The target is the flagella basal body P-ring formation protein FlgA from Roseobacteraceae.

Target sequence: MIWRALLFLCLAYPAGAETIVAARTIRAHAIILPTDVTLSTAQMANGFGQAADVVGQEARVVLYAGRPILIDDIGPPAIVTRNQLVRVVFQGAGLSIATEARALERGAAGDRIRIMNLSSRATLFGQIQDDGTIKVHR

Starting nanobody, numbered sequentially along the chain: QVQLVESGGGLVRTGGSLRLSCAASGSSISGFVVKWYRQAPGLQREWIATILPDGIAFYASSVEGRFTGSRENEETVYLYLNNLEPEDTAVYYCEVLSYSRRESYWGQGTQVTVSS

The predicted pose of the binder on its target:
Amino acid sequence: MIWRALLFLCLAYPAGAETIVAARTIRAHAIILPTDVTLSTAQMANGFGQAADVVGQEARVVLYAGRPILIDDIGPPAIVTRNQLVRVVFQGAGLSIATEARALERGAAGDRIRIMNLSSRATLFGQIQDDGTIKVHR
Amino acid sequence: QVQLVESGGGLVRTGGSLRLSCAASGSSISGFVVKWYRQAPGLQREWIATILPDGIAFYASSVEGRFTGSRENEETVYLYLNNLEPEDTAVYYCEVLSYSRRESYWGQGTQVTVSS
Repeated sequence: MIWRALLFLCLAYPAGAETIVAARTIRAHAIILPTDVTLSTAQMANGFGQAADVVGQEARVVLYAGRPILIDDIGPPAIVTRNQLVRVVFQGAGLSIATEARALERGAAGDRIRIMNLSSRATLFGQIQDDGTIKVHR
Repeated sequence: QVQLVESGGGLVRTGGSLRLSCAASGSSISGFVVKWYRQAPGLQREWIATILPDGIAFYASSVEGRFTGSRENEETVYLYLNNLEPEDTAVYYCEVLSYSRRESYWGQGTQVTVSS
């Protein structure tokens, strides 16, 4: 890590005076590529300081060329799409029961989304797991 | 807990190739984002690659075209290092990201040494 200190004496060691900006306009739901971003000398409290933290993430909204990419503008890539068949796991009281459902919302791992149980047609909420299964806790 | 092991490092001549592995012992990492970093002595850790769950990969400009990430099974992510140069000498680390648990897991690293 380059220690970031004073303005000009630390040109090779910027004091966090840089932020990641879109190098070109990025469509919503697009995965951010290395060539889609560049560093700018502006500092943004809710921005990113390193390309590593932005590349591979999904744009939640259109990211306009030249604008800083902000924490709320991106998130993990979606791994569940609307209407996708998903495996649902019910957990509680020491039991684990699996069934199939249709995702009613797009989402990434960690998101809570609505699902429709195919057997009962009931709408439930569950959290998307890293492997794409939906966990419903009772 | 995901326990990660990097392997595949070693001593290689300039222009040589290596295949690094990032594996979870007995666990699937097929749904996880995997990132590769390297750290040479006295330098900061450098991000070099990101491999998404679907196998799409992105690379830092310093390694693009020479390094390739792949998912060949559910437990292991590979990083192929081609056309190695002495400046690629470093300890290579993988990081596995769990968004559902809001955690990251790291391995202990594997040494790559490129001799002239």

Every structure and binding outcome here was computed, and nothing was measured.

The first mutant, R101F in the nanobody's CDR3, was predicted to bind far more weakly than the starting design. R101 had only grazed target D130, yet with phenylalanine there the complex could not be modelled reliably. Arginine may have offered a favorable positive charge near that aspartate, or simply suited an exposed site better than a hydrophobic ring. So faint a contact did not by itself explain the size of the loss.

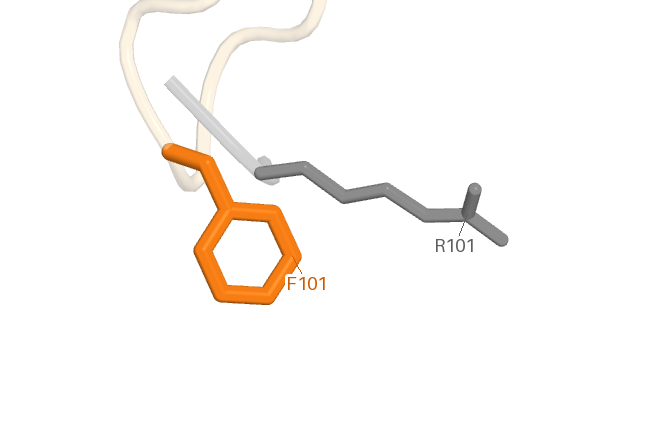
R101F laid onto the starting design's pose, with no target residue near enough to draw; close-ups show the old side chain in gray, the new one in orange and target residues in blue. Throughout, dashed lines are the polar contacts of just the one model drawn; the text counts only contacts that most of the models share.

S98R, also in CDR3, left predicted binding about the same. The serine's hydrogen bond to target D130 became a salt bridge, and binder S100 gained a contact with target A109. However, binder Y99 lost both its contact with A109 and its backbone hydrogen bond to D130, while S100 came away from target Q129. The new charge pair seemed to be offset by disruption further along the loop, and the starting design remained the current lead.

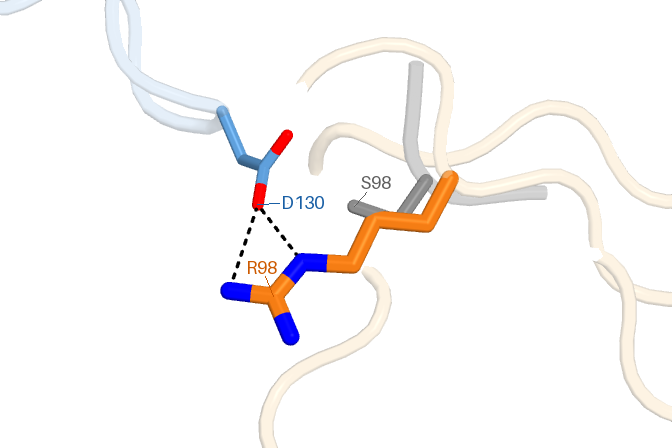
S98R shown with target D130.

With S100R, the nanobody underperformed in silico. The CDR3 serine had rested against target Q129 and hydrogen-bonded to D130 through both its backbone and its side chain. The arginine mutant had no dependable binding pose. A positive charge beside an aspartate can look attractive, but the long side chain probably could not reproduce the close fit of a small hydroxyl group.

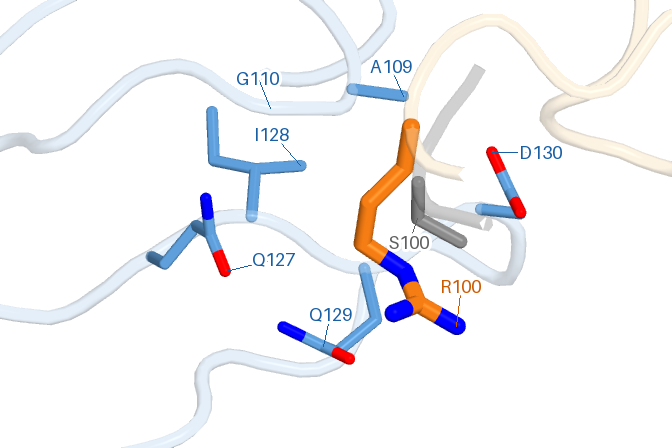
S100R among target A109, G110, Q127, I128, Q129 and D130.

S100Q was predicted to bind worse than the current lead, again without a trustworthy model of the complex. Glutamine is neutral and can form hydrogen bonds, but its polar group sits farther from the backbone than serine's. Together, the two swaps suggested that polarity was not enough here, and that the space beside target Q129 and D130 called for a short side chain.

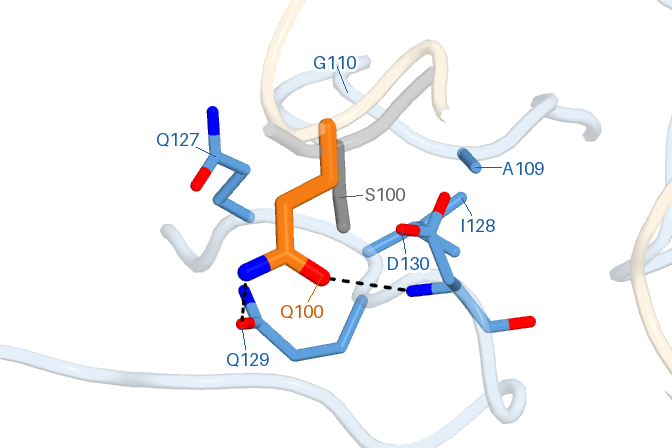
S100Q beside target A109, G110, Q127, I128, Q129 and D130.

The CDR3 swap Y99H was expected to give a weaker binder. Tyrosine had lain against target P76 and A109 while its backbone hydrogen-bonded to D130, and the histidine mutant could not be placed on the target with confidence. Proline and alanine offer nonpolar surfaces that suit a broad aromatic ring. Histidine's smaller, more polar ring probably covered them less well.

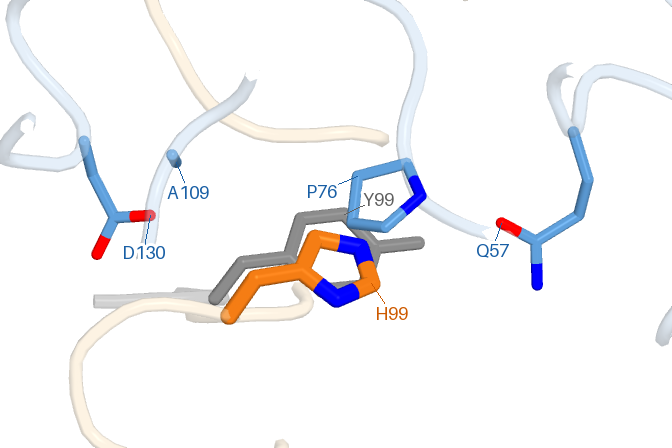
Y99H with target Q57, P76, A109 and D130.

In CDR2, L52F was predicted to weaken binding greatly. Leucine had sat against target G56, and no reliable pose emerged once it was replaced. Because glycine has no side chain, a residue touching it comes close to the target's backbone. A larger, rigid phenyl ring may have had no room at that distance, even though it kept the position hydrophobic.

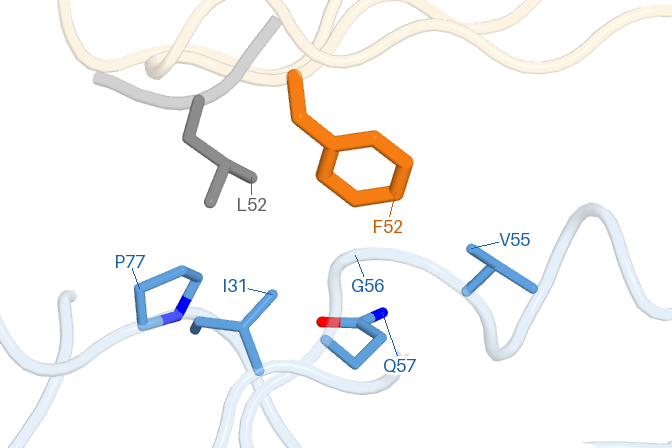
L52F near target I31, V55, G56, Q57 and P77.

F58W, another CDR2 swap, underperformed by a wide margin in silico. Phenylalanine had nestled into a largely nonpolar patch formed by target I31, L33, P34, V55 and G56. With tryptophan, the binding pose became uncertain. A side chain with neighbors on several sides has little space to grow, so the larger double ring probably did not fit.

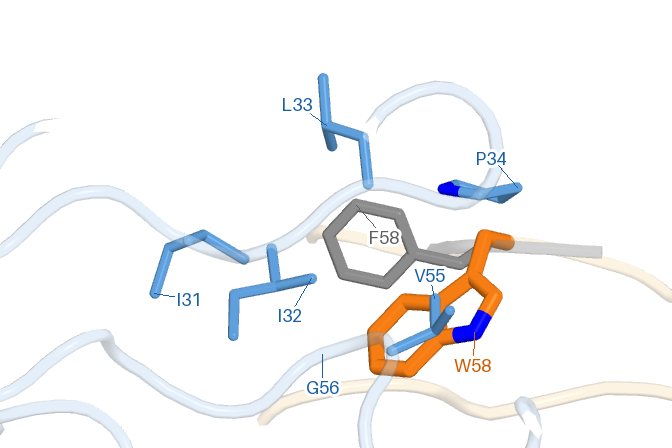
F58W against target I31, I32, L33, P34, V55 and G56.

The F58T mutant was expected to be a much weaker binder, and it too lacked a credible pose. Threonine is short and partly polar, so it was unlikely to span the patch from target I31 to V55 as the phenyl ring had. With both a larger and a smaller residue faring badly, phenylalanine appeared well matched to this site in size and shape.

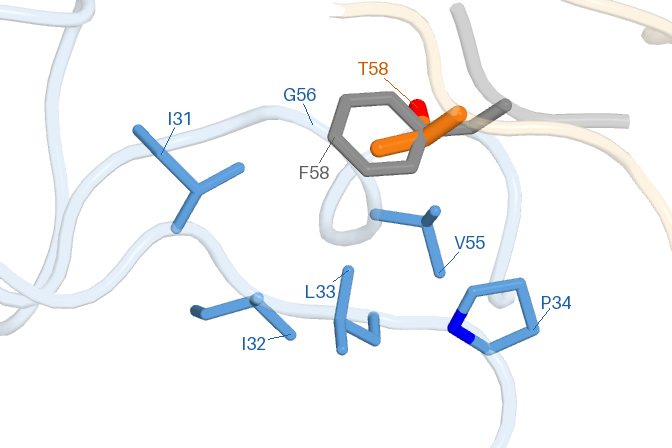
F58T facing target I31, I32, L33, P34, V55 and G56.

Back in CDR3, Y99R was predicted to bind far worse than the current lead. No dependable complex was obtained, so there was no sign that arginine could pair with nearby target D130. Tyrosine had bonded to that aspartate through its backbone, while its side chain met the nonpolar P76 and A109. As with histidine, the likely problem was a more polar group where a broad ring had fitted.

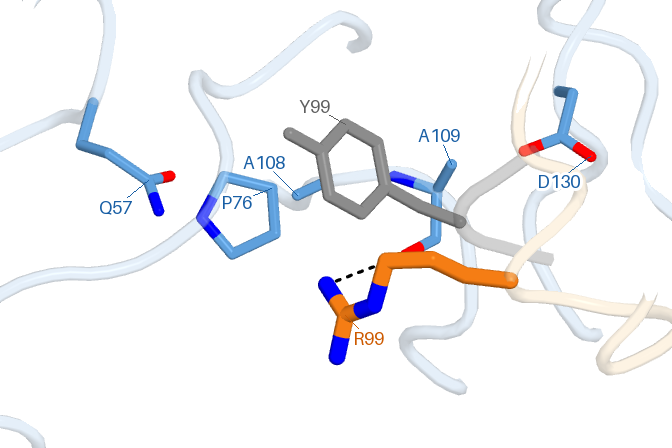
Y99R with target Q57, P76, A108, A109 and D130.

The mutant carrying L97I in CDR3 outperformed the starting design in silico. Leucine had only brushed target D130, and isoleucine made no lasting contact with the target. The new contact appeared elsewhere, between binder L52 and target P77. Isoleucine branches close to the backbone and favors extended conformations, so it may have steadied the base of CDR3 and subtly changed how the nanobody sat. This mutant became the current lead.

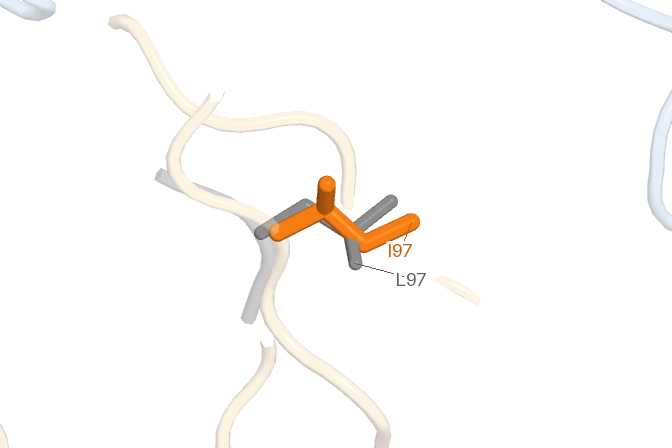
L97I, with no target residue close enough to be drawn.

L52F, this time added to L97I, was predicted to bind much more weakly than the current lead. Leucine now touched target P77 as well as G56, but phenylalanine again left the complex without a convincing pose. Aromatic rings often stack well against proline, yet that possibility did not help here. The same result in both backgrounds supported the idea that the space was too tight for the ring.

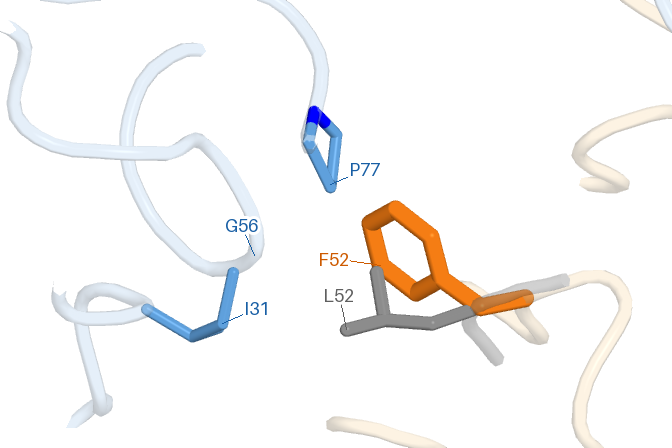
L52F in the L97I background, with target I31, G56 and P77.

I56R in CDR2 was predicted to strengthen binding greatly. Isoleucine had made no persistent contact with the target, and arginine only skimmed target I31, while a contact between binder P53 and target I79 disappeared. These changes did not account for so large a gain. One possibility was that a flexible, charged side chain suited this partly exposed rim better than a hydrophobic one. The current lead became L97I+I56R.

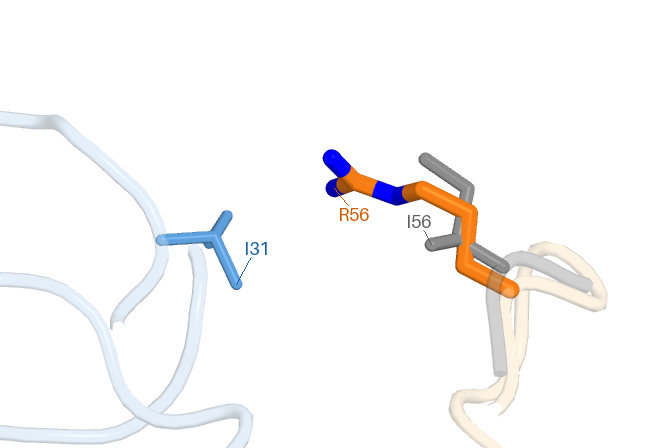
I56R next to target I31.

With V34A in CDR1, the nanobody was predicted to bind more tightly than the current lead. Neither valine nor alanine was in steady contact with the target, so the contacts offered no explanation. The smaller side chain may have acted within the nanobody, adjusting its neighbors F32 and K35, which did touch the target. The swap was kept, making L97I+I56R+V34A the current lead.

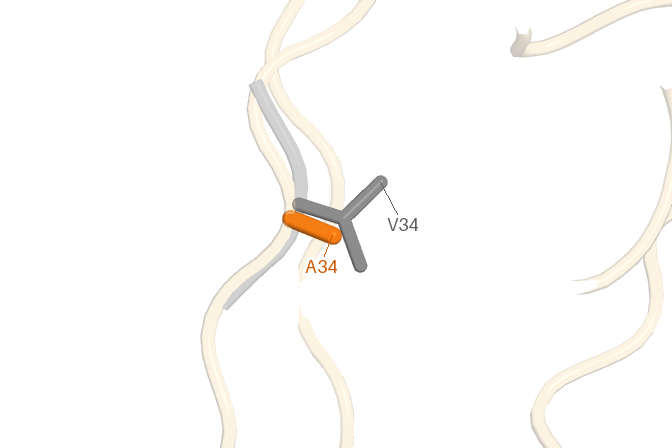
V34A, with no target residue within drawing range.

T50D, in CDR2, was expected to make a far weaker binder. Threonine had been in marginal contact with target V55, and the aspartate mutant could not be positioned reliably. That same valine also supported binder W47 and F58. Placing a negative charge at this nonpolar junction probably meant stripping water from it without providing a partner, a cost that the light original contact would not have suggested.

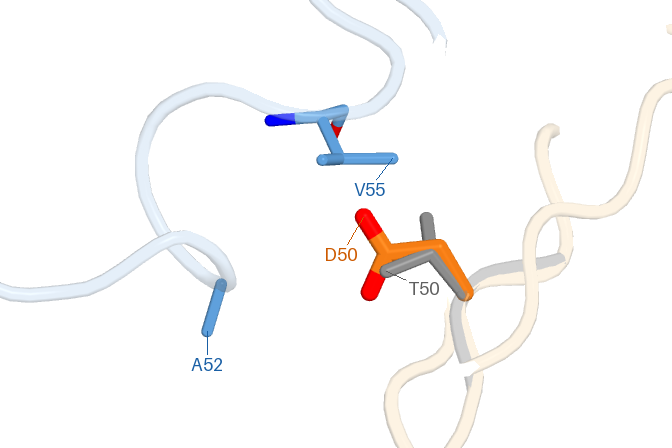
T50D laid onto the earlier design's pose, with target A52 and V55.

The CDR3 swap Y99W made no appreciable difference to predicted binding. Tryptophan preserved the contacts with target P76 and A109 and the backbone hydrogen bond to D130. It also reached target P77, and binder S100 picked up a contact with A109. Set beside the histidine and arginine results, this suggested that the site accepted a large, mostly nonpolar aromatic ring. The added contacts brought no clear benefit, and the current lead kept its tyrosine.

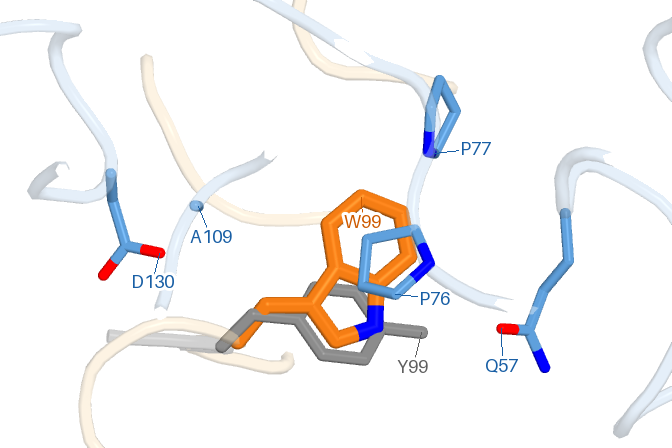
Y99W with target Q57, P76, P77, A109 and D130.

R56F in CDR2 underperformed the current lead heavily in silico. Phenylalanine settled against target L33, where arginine had merely brushed I31, so the contacts alone would have suggested an improvement. Both hydrophobic residues seen here, isoleucine and phenylalanine, fared much worse than arginine. Its charge or its ease in water may have mattered more than direct packing, and it was retained.

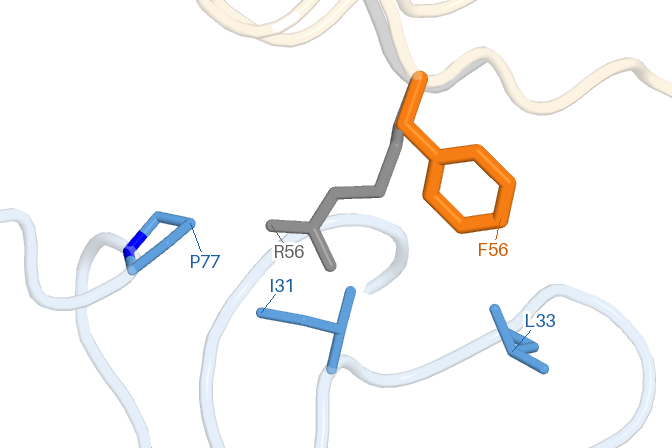
R56F near target I31, L33 and P77.

The CDR1 swap F32V was predicted to bind far worse. Valine still touched target D130, as phenylalanine had, and new contacts formed around it. Binder G31 made a backbone-to-backbone hydrogen bond with D130, binder V33 met target P77, and binder L52 reached target I31. However, Y99 lost its backbone hydrogen bond to D130. Removing the ring may have shifted the loops around that aspartate into a less favorable arrangement, and the swap was not kept.

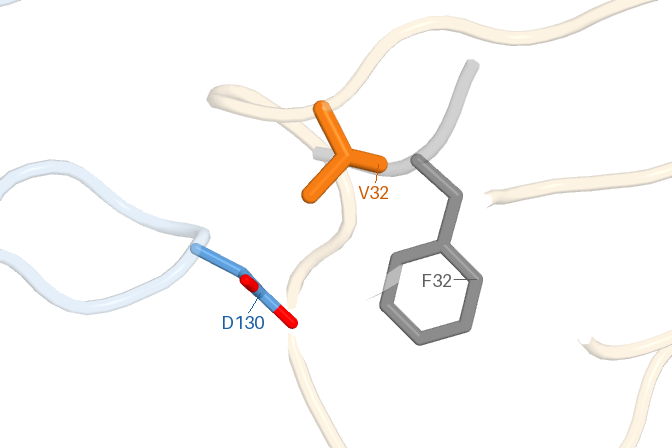
F32V beside target D130.

The best design overall was L97I+I56R+V34A, which was expected to be a much stronger binder than the starting nanobody and had a confidently modelled interface.

Final sequence: QVQLVESGGGLVRTGGSLRLSCAASGSSISGFVAKWYRQAPGLQREWIATILPDGRAFYASSVEGRFTGSRENEETVYLYLNNLEPEDTAVYYCEVISYSRRESYWGQGTQVTVSS

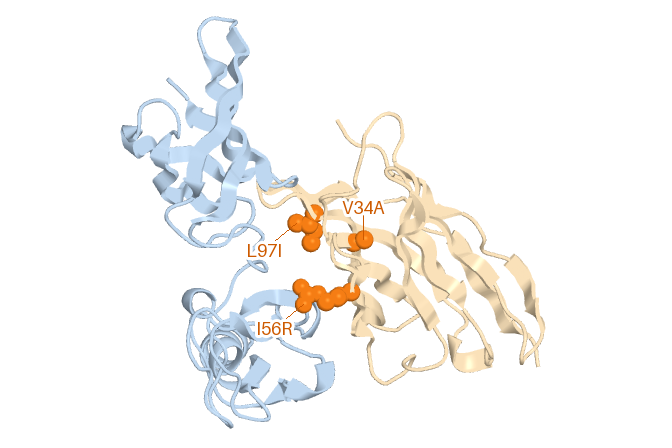
The final complex, with the target in pale blue, the binder in pale orange and the side chains that differ from the start as orange spheres.

The predictions favored a binder that held two areas of FlgA together. Around target D130, they favored small hydroxyl side chains at binder S98 and S100 for hydrogen bonding, with F32 lying against the aspartate and R101 nearby. Arginine at 98 was tolerated without gain. Binder position 99 needed a large aromatic residue, tyrosine or tryptophan, to cover target P76 and A109 while its backbone bonded to D130.

In the other area, the predictions favored a close nonpolar fit, with binder F58 on target I31, L33, P34, V55 and G56, and binder L52 against G56 and P77. Binder W47 lay on target A52 and V55, and K35 hydrogen-bonded to the backbone of A52, though neither was varied. The predicted gains all came from positions with little or no direct contact: arginine at 56, isoleucine at 97 and alanine at 34.

The predictions argued against extra bulk at binder positions 52, 58 and 100, smaller side chains at 32 and 58, and histidine or arginine at 99. They also disfavored a negative charge at 50, hydrophobic residues at 56 and phenylalanine at 101. Preserving the close-fitting center while adjusting its surroundings was favored over simply adding contacts.